Designing a nanobody against PhnF

How can a nanobody grip a surface that mixes exposed strand backbone, nonpolar side chains and acidic groups? Polar atoms that give up water need new partners, while nonpolar patches need side chains of matching shape. This is the problem posed by a site on PhnF, the phosphonate metabolism transcriptional regulator from Hyphomicrobiales.

Target sequence: MKSRPSGMSGQPRWKTIVETLHREILEGEFDKEGRLPADTKVAERFGVSRMTSRKALAILQNKGLIRIEHGRGAFIETDMLEYRMASRITFPQNVRANKQLPSRKLISAESRSADGWVCSCLDLAPGTSVLAVQLIAESNGRPVAFSTSFLDLPRFSGFVEAMGPEADVESALAKFGFASLWPGTAKVIARMPTEEEAKLLDQSLSRPVVEKRAVEVDENGRPVWCHVTCYAADRIQFVFDGEEPGK

Starting nanobody: QVQLQESGGGLVQAGGSLTLSCAVSGLTYLVLAVGWFRQAPGKEREFVAAILSSNGNTYYTDSVKGRFTISRDNAKNTVFLQMNSLKPEDTAVYYCAAAKRFYSRGNTRPEEYNYWGQGTQVTVSS

The two are predicted to dock like this:
């Protein structure tokens, strides 16, 4: 197609290349080789000069999607976290299983009356006070999830103190007698983020999030706490392992 | 419900020291931050200091840093404001306030506080 394309009518051609390659990277089109084609092949594909192709690749590198190694080519930056769902594997364990460093930041905490969903999850009487704790969960210092966790009061009085400055949720739970937890019901949906969620996750408003609503129980099946977690869908993929036959 | 009672105000000479106390009672587990505010005649209420229930992180307005120390006695549900090197411009009614929500950046605005004491007068003479 050599007629005057849409790039001539309103959008620079490098922008079309960036948008196309960005989408293809996210869709896994280059996962087998872990790299993009050479800039000359990109230029040939899109019918542009080599300089326009290089500009598009530089922009992709500035976005953190690729790493250009002069003399060796453009390599896909993969930071997609494989997160195992419906298991007793914690956030820090999931991140370490991906050979990355987990951390958390405590954003805020609030004592308030439990709403209907929290009351249902935790089997609480209406009007029961709960602690709502807001955390950002990070892998290699990059936000991957924003969560609000609910714990009934007065049972969990002092929980925020127990987490300490590093927001160590697992240690705090252990101090309250809950060193082991089991997943209860979890419901997961995809949606667009709010402006606040996009800021907290350091992602575009135009990219989706995955919302998980979940409860965790003790060894007797009694609710301990529940969460609403918003995951950066561009940085996490959820893994559900199949059951082995004969289990 | 949470109640706050300030004490320890009074008259002091410039360069002197005072300790204010805030006793917190009622449903104290609802309280996640305690702060001190002050209001001089003809001026707006201004933030002085806050302490978070979490790990005891403290926050101060610039004009009191290095002179005032906020601290907490958890066993007595009491928060203290140690005021050293007092200046005439520190003269104000000092209010204790408690919040059901804290922020890791600190609770520096009056609208972030749910419960307020009646205030205690601090007067610093030249």
């Amino acid at each position: 197609m050599k007629s005057r394309p849409s790039g001539m009518s309103g959008q620079p051609r490098w922008k079309t290349i960036v948008e196309t390659l960005h989408r293809e990277i996210l869709e896994g089109e280059f996962d087998k080789e872990g790299r993009l084609p050479a800039d000359t092949k990109v230029a040939e594909r899109f019918g542009v000069s080599r300089m326009t192709s290089r500009k598009a690749l530089a922009i992709l590198q500035n976005k953190g999607l690729i790493r250009i190694e002069h003399g060796r080519g453009a390599f896909i930056e993969t930071d997609m976290l494989e997160y195992r769902m419906a298991s007793r594997i914690t956030f820090p364990q999931n991140v370490r299983a991906n050979k990355q460093l987990p951390s958390r930041k405590l954003i805020s905490a609030e004592s308030r009356s439990a709403d209907g969903w929290v009351c249902s999850c935790l089997d609480l009487a209406p009007g029961t006070s709960v602690l709502a704790v807001q955390l950002i969960a990070e892998s290699n210092g990059r936000p991957v999830a924003f969560s609000t966790s609910f714990l009934d009061l007065p049972r969990f009085s002092g929980f925020v103190e127990a987490m300490g400055p590093e927001a160590d949720v697992e240690s705090a739970l252990a101090k309250f007698g809950f060193a082991s937890l089991w997943p209860g019901t979890a419901k997961v949906i995809a949606r667009m983020p709010t402006e606040e969620e996009a800021k907290l996750l350091d992602q575009s408003l135009s990219r989706p999030v995955v919302e998980k609503r979940a409860v965790e129980v003790d060894e007797n099946g009694r609710p301990v706490w529940c969460h609403v977690t918003c995951y950066a869908a561009d940085r996490i993929q959820f893994v559900f392992d199949g059951e082995e036959p004969g289990k | 419900q949470v109640q706050l009672q300030e004490s320890g105000g009074g008259l002091v000479q410039a360069g002197g020291s005072l300790t204010l106390s805030c006793a917190v009672s009622g449903l104290t587990y609802l309280v996640l931050a305690v702060g001190w505010f002050r209001q001089a005649p003809g001026k707006e209420r201004e933030f002085v200091a806050a302490i978070l229930s979490s790990n005891g992180n403290t926050y101060y307005t610039d004009s009191v840093k290095g002179r005032f120390t906020i601290s907490r006695d958890n066993a007595k549900n009491t928060v203290f404001l140690q005021m050293n090197s007092l200046k005439p411009e520190d003269t104000a009614v000092y209010y204790c306030a408690a919040a059901k929500r804290f922020y890791s950046r600190g609770n520096t605005r009056p609208e972030e506080y749910n419960y307020w004491g009646q205030g205690t007068q601090v007067t610093v003479s030249s």

Every structure and binding outcome described here is computed rather than measured. Residues are numbered sequentially along each chain, not by an antibody scheme. Edits are always in the binder, and target residues are labelled as such. Each mutant is made from, and compared with, the template, meaning the best design so far.

1. Problem: L30 in CDR1 rests against target S111 and hydrogen bonds to it through its backbone, while S54 in CDR2 contacts target V160. What do L30Q and S54T do? Solution: The mutant is predicted to bind worse, and the template stays. It has no reliable modelled position, so contacts cannot show whether added polarity at 30 or branching at 54 is responsible.

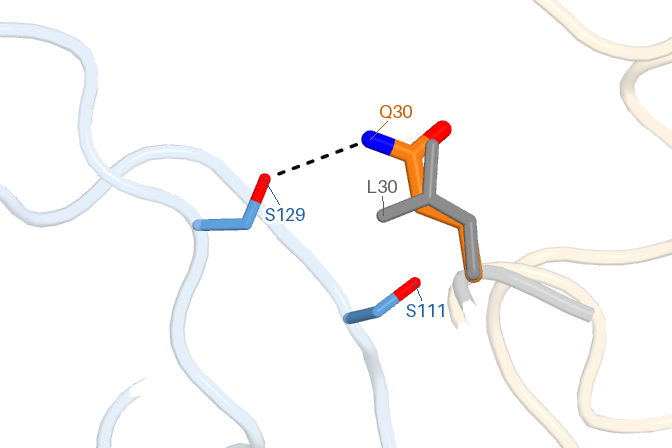
L30Q beside target S111 and S129, with the old side chain gray, the new one orange and target residues blue. Dashes in these pictures mark polar contacts in a single prediction; the text follows the consensus of the predictions, so the two can differ.

2. Problem: L32 contacts target A109, E110 and L131. In CDR3, R101 forms a salt bridge with target E110 and hydrogen bonds to target S108 and Q134, while F102 touches target L106, A109 and V160. How do L32E, R101N and F102Y fare? Solution: They come out far behind in the prediction and are dropped. The pose is uncertain, but adding an acid and removing a positive charge beside target E110 plausibly creates repulsion.

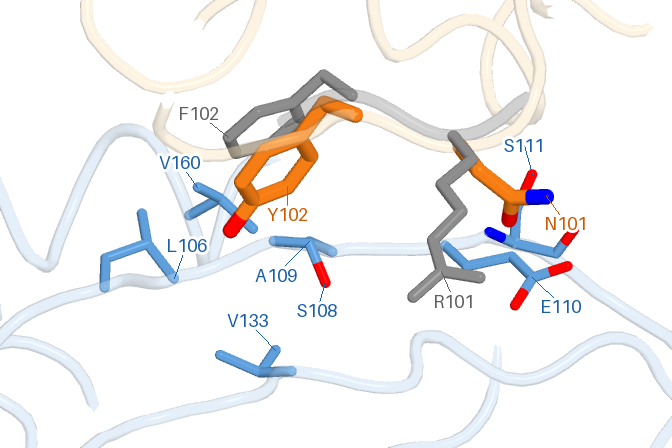
F102Y and R101N, overlaid on the template's pose, near target L106, S108, A109, E110 and V160.

3. Problem: L30E, L32F and F102M change the side chains lying against target S111, L131 and V160, respectively. What follows? Solution: This mutant is far inferior by the score and is set aside. No dependable pose emerges; reshaping two nonpolar contacts while charging a third may spoil the fit.

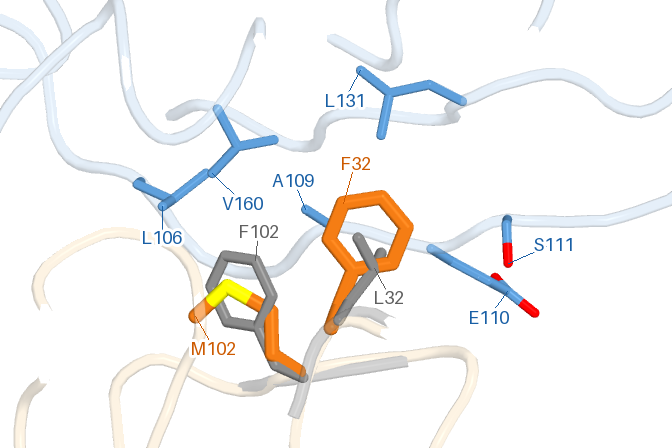
L32F and F102M with target L106, A109, L131 and V160.

4. Problem: F102 pairs its backbone with target A109, and S104 hydrogen bonds to the backbone of target L106 and I107. What is the effect of F102Y with S104F? Solution: The pair is predicted to diminish binding greatly, so the template stands. The binder cannot be placed with confidence, though extra bulk might crowd the target strand.

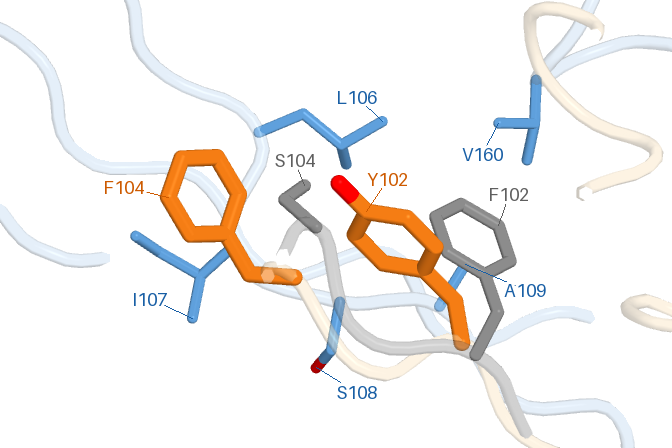
F102Y and S104F, overlaid on the template's pose, along target L106 to A109.

5. Problem: L30 lies against target S111, whereas S53 only grazes target E161. How does a mutant with L30S and S53H compare? Solution: It is predicted to bind far worse and is discarded. Lost leucine packing is a possible cause, but there is no trustworthy pose to check.

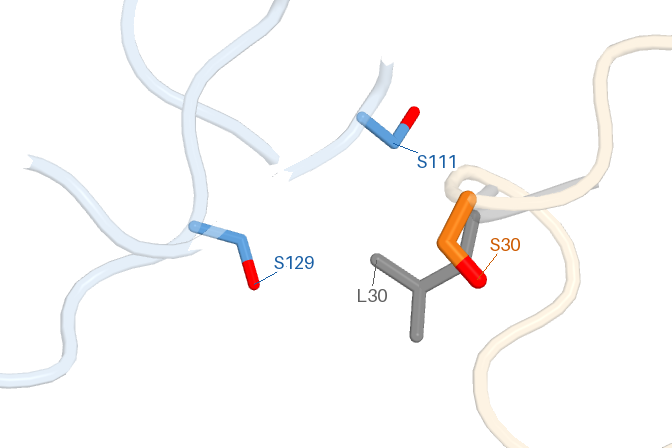
L30S near target S111 and S129.

6. Problem: L32 and F102 both touch target A109, and S54 meets target V160. What happens with L32H, S54T and F102E? Solution: The prediction puts this mutant far behind, and the template is kept. Its placement is unresolved. A carboxylate facing nonpolar target residues would probably be costly, although the other edits may contribute.

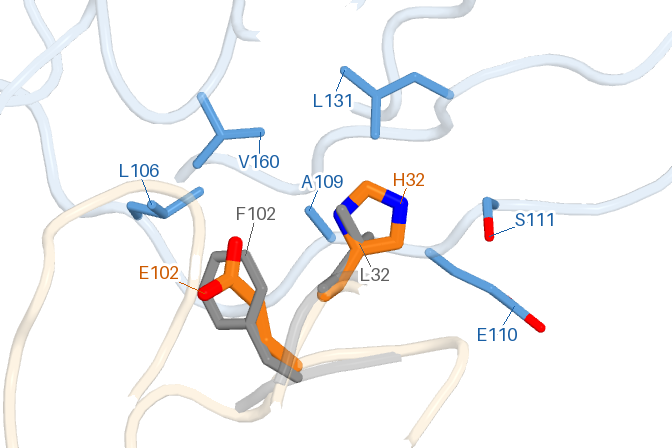
L32H and F102E, overlaid on the template's pose, near target L106, A109, L131 and V160.

7. Problem: L32 reaches target L131, S53 brushes target E161, and F102 reaches target L106 and V160. What comes of L32V, S53R and F102V? Solution: Predicted binding diminishes sharply, and none of the edits is retained. No reliable complex is modelled. Valine is nonpolar, but its short, branched shape may fit these positions poorly.

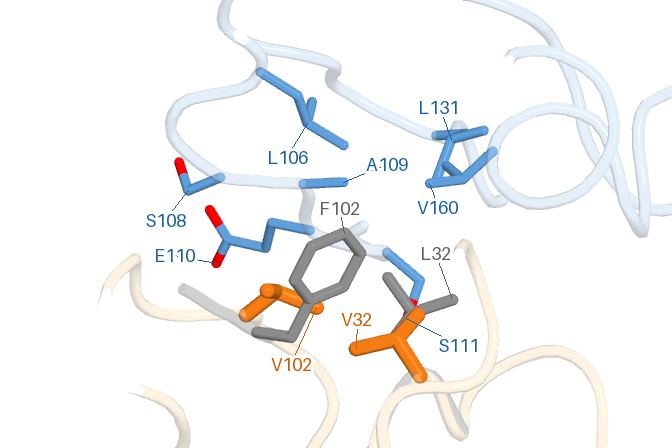
F102V and L32V, overlaid on the template's pose, near target L106, A109, L131 and V160.

8. Problem: L32T alters the contact with target A109, E110 and L131, and S53R replaces a serine at the edge of target E161. Where does this pair rank? Solution: By the score it is far inferior, leaving the template unchanged. The pose is again uncertain. Any attraction between arginine and glutamate seems insufficient to offset the pair's costs, which may include lost leucine packing.

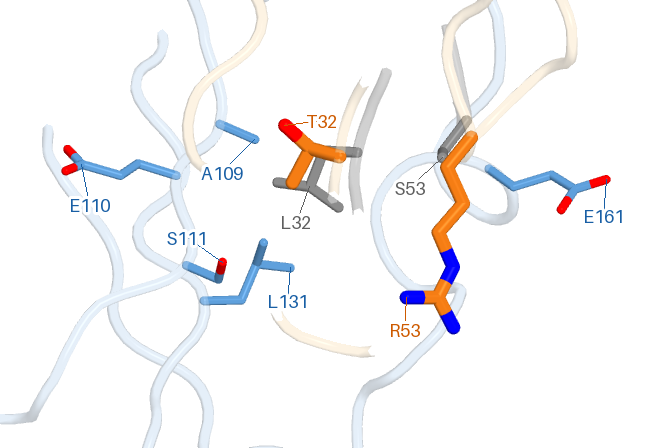
L32T and S53R with target A109, E110, L131 and E161.

9. Problem: F102 contacts target L106, A109 and V160, S104 bonds to the target strand's backbone, and binder E112 has no steady target partner. What do F102L, S104A and E112D do? Solution: The mutant comes out ahead in the prediction and becomes the template. L102 keeps the packing and backbone hydrogen bond with target A109, A104 only skims target I107, and D112 makes no lasting contact. K100 loses one hydrogen bond to target S111, and R101 loses its bond to target S108 and its salt bridge with target E110. These losses do not explain the gain, and no single edit can be credited.

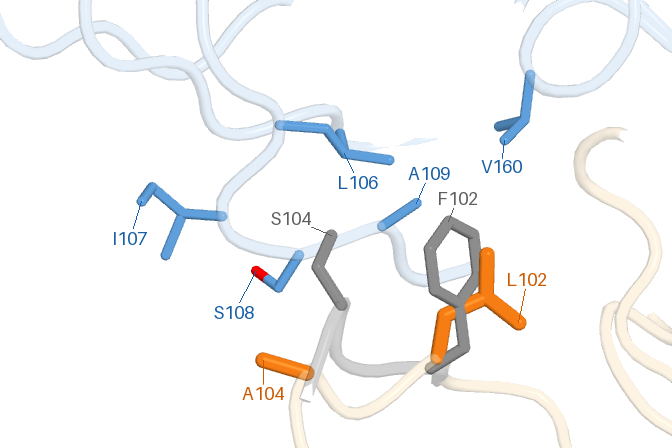
F102L and S104A with target L106 to A109 and V160.

10. Problem: S54 now makes only glancing contact with target V160 and E161, and binder R105 has no steady target contact. How do S54Y and R105T fare? Solution: Together they are predicted to boost binding, and both enter the template. Y54 lies against target L106 and V160, and its backbone hydrogen bonds to target E161. R101 regains its salt bridge with target E110, and L102 adds contact with target S108. The ring probably helps by covering nonpolar surface, though T105, also without a steady contact, could act indirectly.

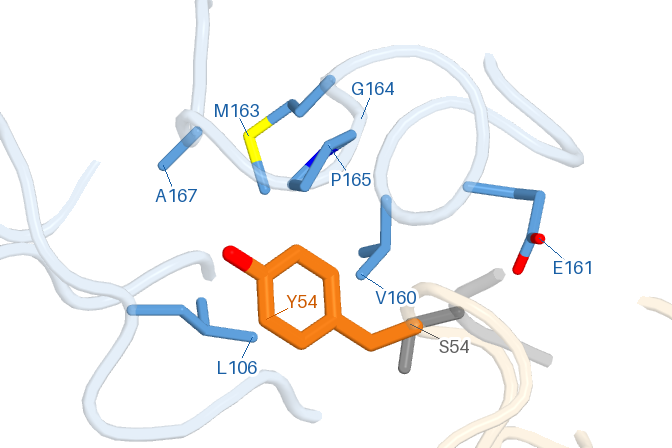
S54Y among target L106, V160, E161 and P165.

11. Problem: L30 touches target S111, and N55 rests on target P165. What results from L30Y and N55Y? Solution: The mutant is inferior by the score and is not kept. Y30 retains its contacts with target S111 and adds packing and a hydrogen bond with target S129. Y55 contacts target G164 and P165 and bonds through its backbone to target E161. The added contacts leave the decline unexplained.

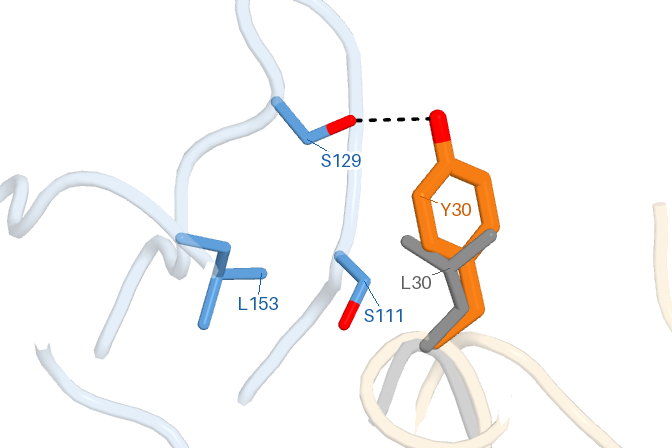
L30Y near target S111, S129 and L153.

12. Problem: Y29 covers target L153 and P154, S53 grazes target V160 and E161, and Y54 engages target L106, V160 and E161. What do Y29V, S53R and Y54F do? Solution: Binding is predicted to be worse, so the template stays. V29 touches target S157 instead, R53 forms a salt bridge with target E161, and F54 keeps the packing but lacks the backbone hydrogen bond. The losses at 29 and 54 may outweigh the new charge pair.

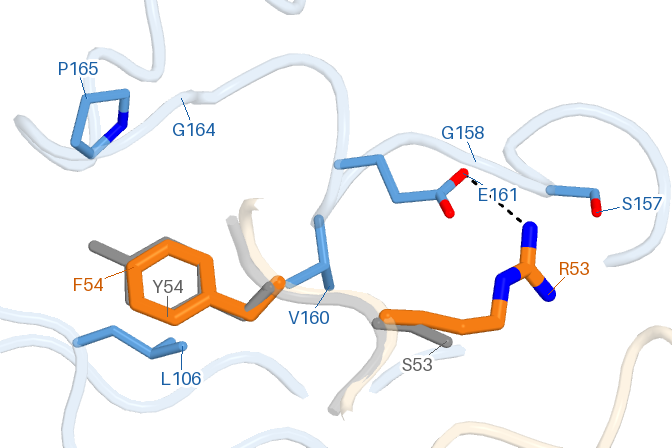
Y54F and S53R with target L106, V160 and E161.

13. Problem: S53 borders target E161, Y54 covers target L106 and V160, and L102 meets target S108 and A109. How do S53K, Y54I and L102W compare? Solution: They fall far behind in the prediction and are dropped. K53 touches target E161 without a salt bridge. I54 contacts target V160, G164 and P165, giving up target L106 and the hydrogen bond. W102 keeps its backbone pairing but lies over target L106, I107 and S108. This redistribution of bulk may suit the surface less well.

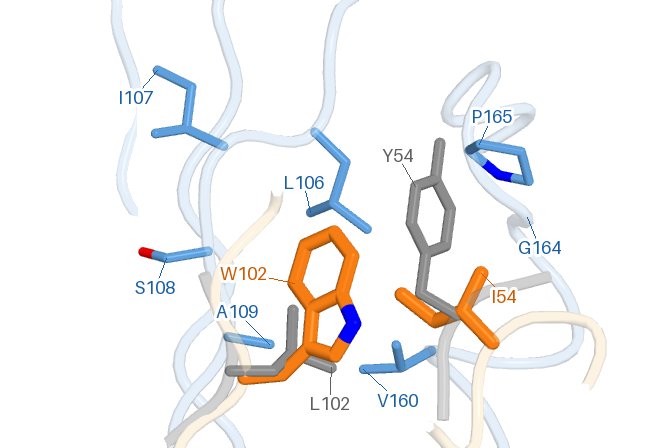
Y54I and L102W with target L106 to A109, V160, G164 and P165.

14. Problem: L30 contacts target S111, S53 brushes target V160 and E161, and L102 sits on target S108 and A109. What follows from L30M, S53L and L102I? Solution: The mutant is predicted to bind far worse and is set aside. M30 adds contact with target S129, L53 hardly reaches target E161, and I102 loses target S108. Elsewhere, L32 leaves target L131, N55 leaves target P165, and Y54 trades its hydrogen bond to target E161 for packing. The edits appear to disturb how several loops sit.

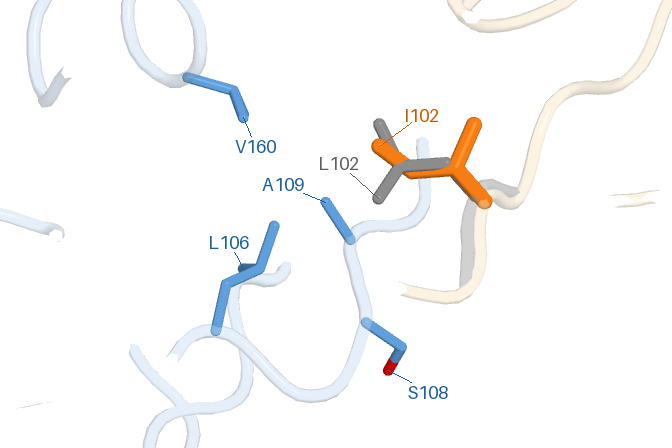
L102I near target L106, S108, A109 and V160.

15. Problem: Y29 lies against target L153 and P154, and Y54 against target L106 and V160. What is the effect of Y29M and Y54I? Solution: The pair is predicted to diminish binding, and both tyrosines stay. The new side chains keep those packing partners, but the backbone hydrogen bond to target E161 disappears. That bond, or the broad faces of the rings, may account for the difference.

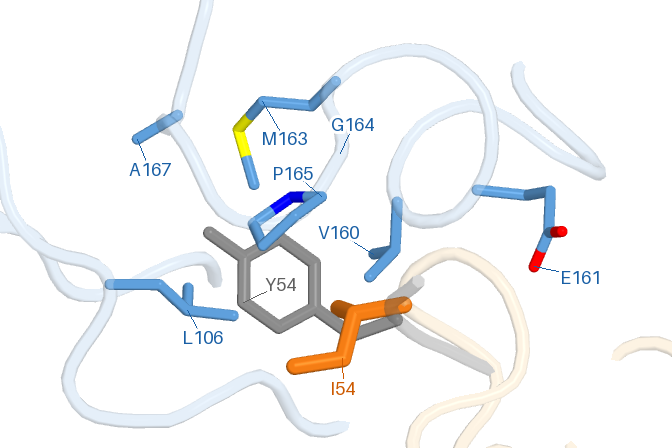
Y54I among target L106, V160 and E161.

16. Problem: L30 rests on target S111, and Y54 contacts target L106, V160 and E161. What happens with L30F and Y54D? Solution: The result is far inferior by the score, and the template holds. No credible pose is found. Aspartate would bring negative charge to a nonpolar patch beside a glutamate, a likely penalty, though F30 may share the blame.

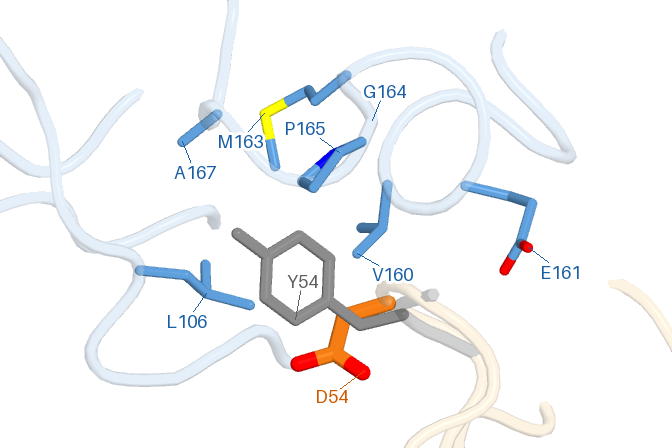
Y54D, overlaid on the template's pose, near target L106, V160 and E161.

17. Problem: Y29 covers target L153 and P154, and S53 skims target V160 and E161. In this template, A104 both touches target I107 and pairs with its backbone. How do Y29F, S53K and A104L fare? Solution: The mutant comes out far behind in the prediction and is discarded. F29 keeps the same partners, K53 touches target E161, and L104 contacts target L106 and I107 without the backbone pairing. Y54 loses its bond to target E161, N55 leaves target P165, and L102 leaves target S108. Larger side chains at 53 and 104 may push the loops out of place.

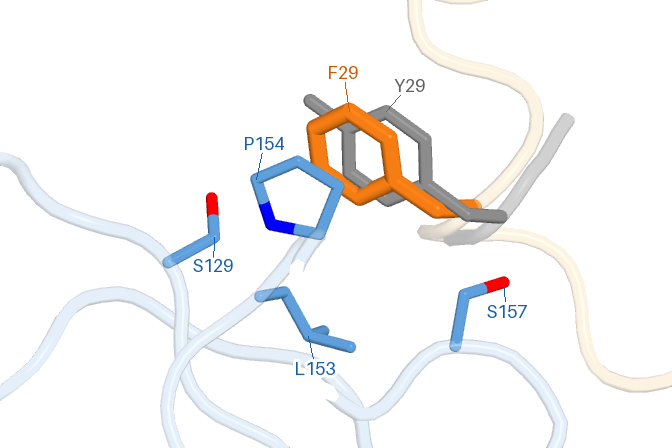
Y29F near target S129, L153, P154 and S157.

The best design overall is mutant 10, which carries S54Y, F102L, S104A, R105T and E112D. It is predicted to bind far better than the starting nanobody, and its interface is modelled with confidence.

Final nanobody: QVQLQESGGGLVQAGGSLTLSCAVSGLTYLVLAVGWFRQAPGKEREFVAAILSYNGNTYYTDSVKGRFTISRDNAKNTVFLQMNSLKPEDTAVYYCAAAKRLYATGNTRPEDYNYWGQGTQVTVSS

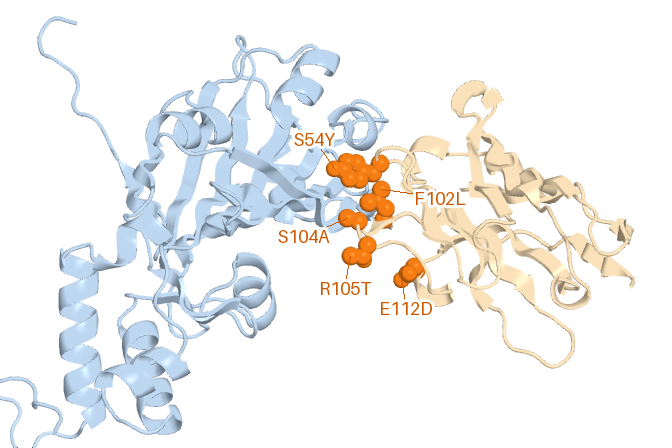
The whole final complex, with the target pale blue, the binder pale orange and side chains that differ from the start as orange spheres.

The predictions favor a binder whose CDR3 pairs backbone to backbone with the target strand: K100 with target S111, L102 with target A109, and A104 with target I107. The preferred combination has leucine at 102 and a small side chain at 104. Positive charges meet the site's acids, with R101 bridging to target E110 and framework R72 to target E161.

Around that strand, the predictions favor tyrosine at 54 over target L106 and V160, tyrosine at 29 over target L153 and P154, and leucines at 30 and 32 against target S111 and L131, respectively. A small serine remains at 53, and N55 rests on target P165.

They disfavor acids at 32, 54 and 102, bulk at 53 and 104, and replacement of the leucines at 30 and 32. Because every mutant combines edits, these preferences are inferences about individual positions. Extra contacts alone are a poor guide to predicted binding, especially when they come at the expense of backbone hydrogen bonds.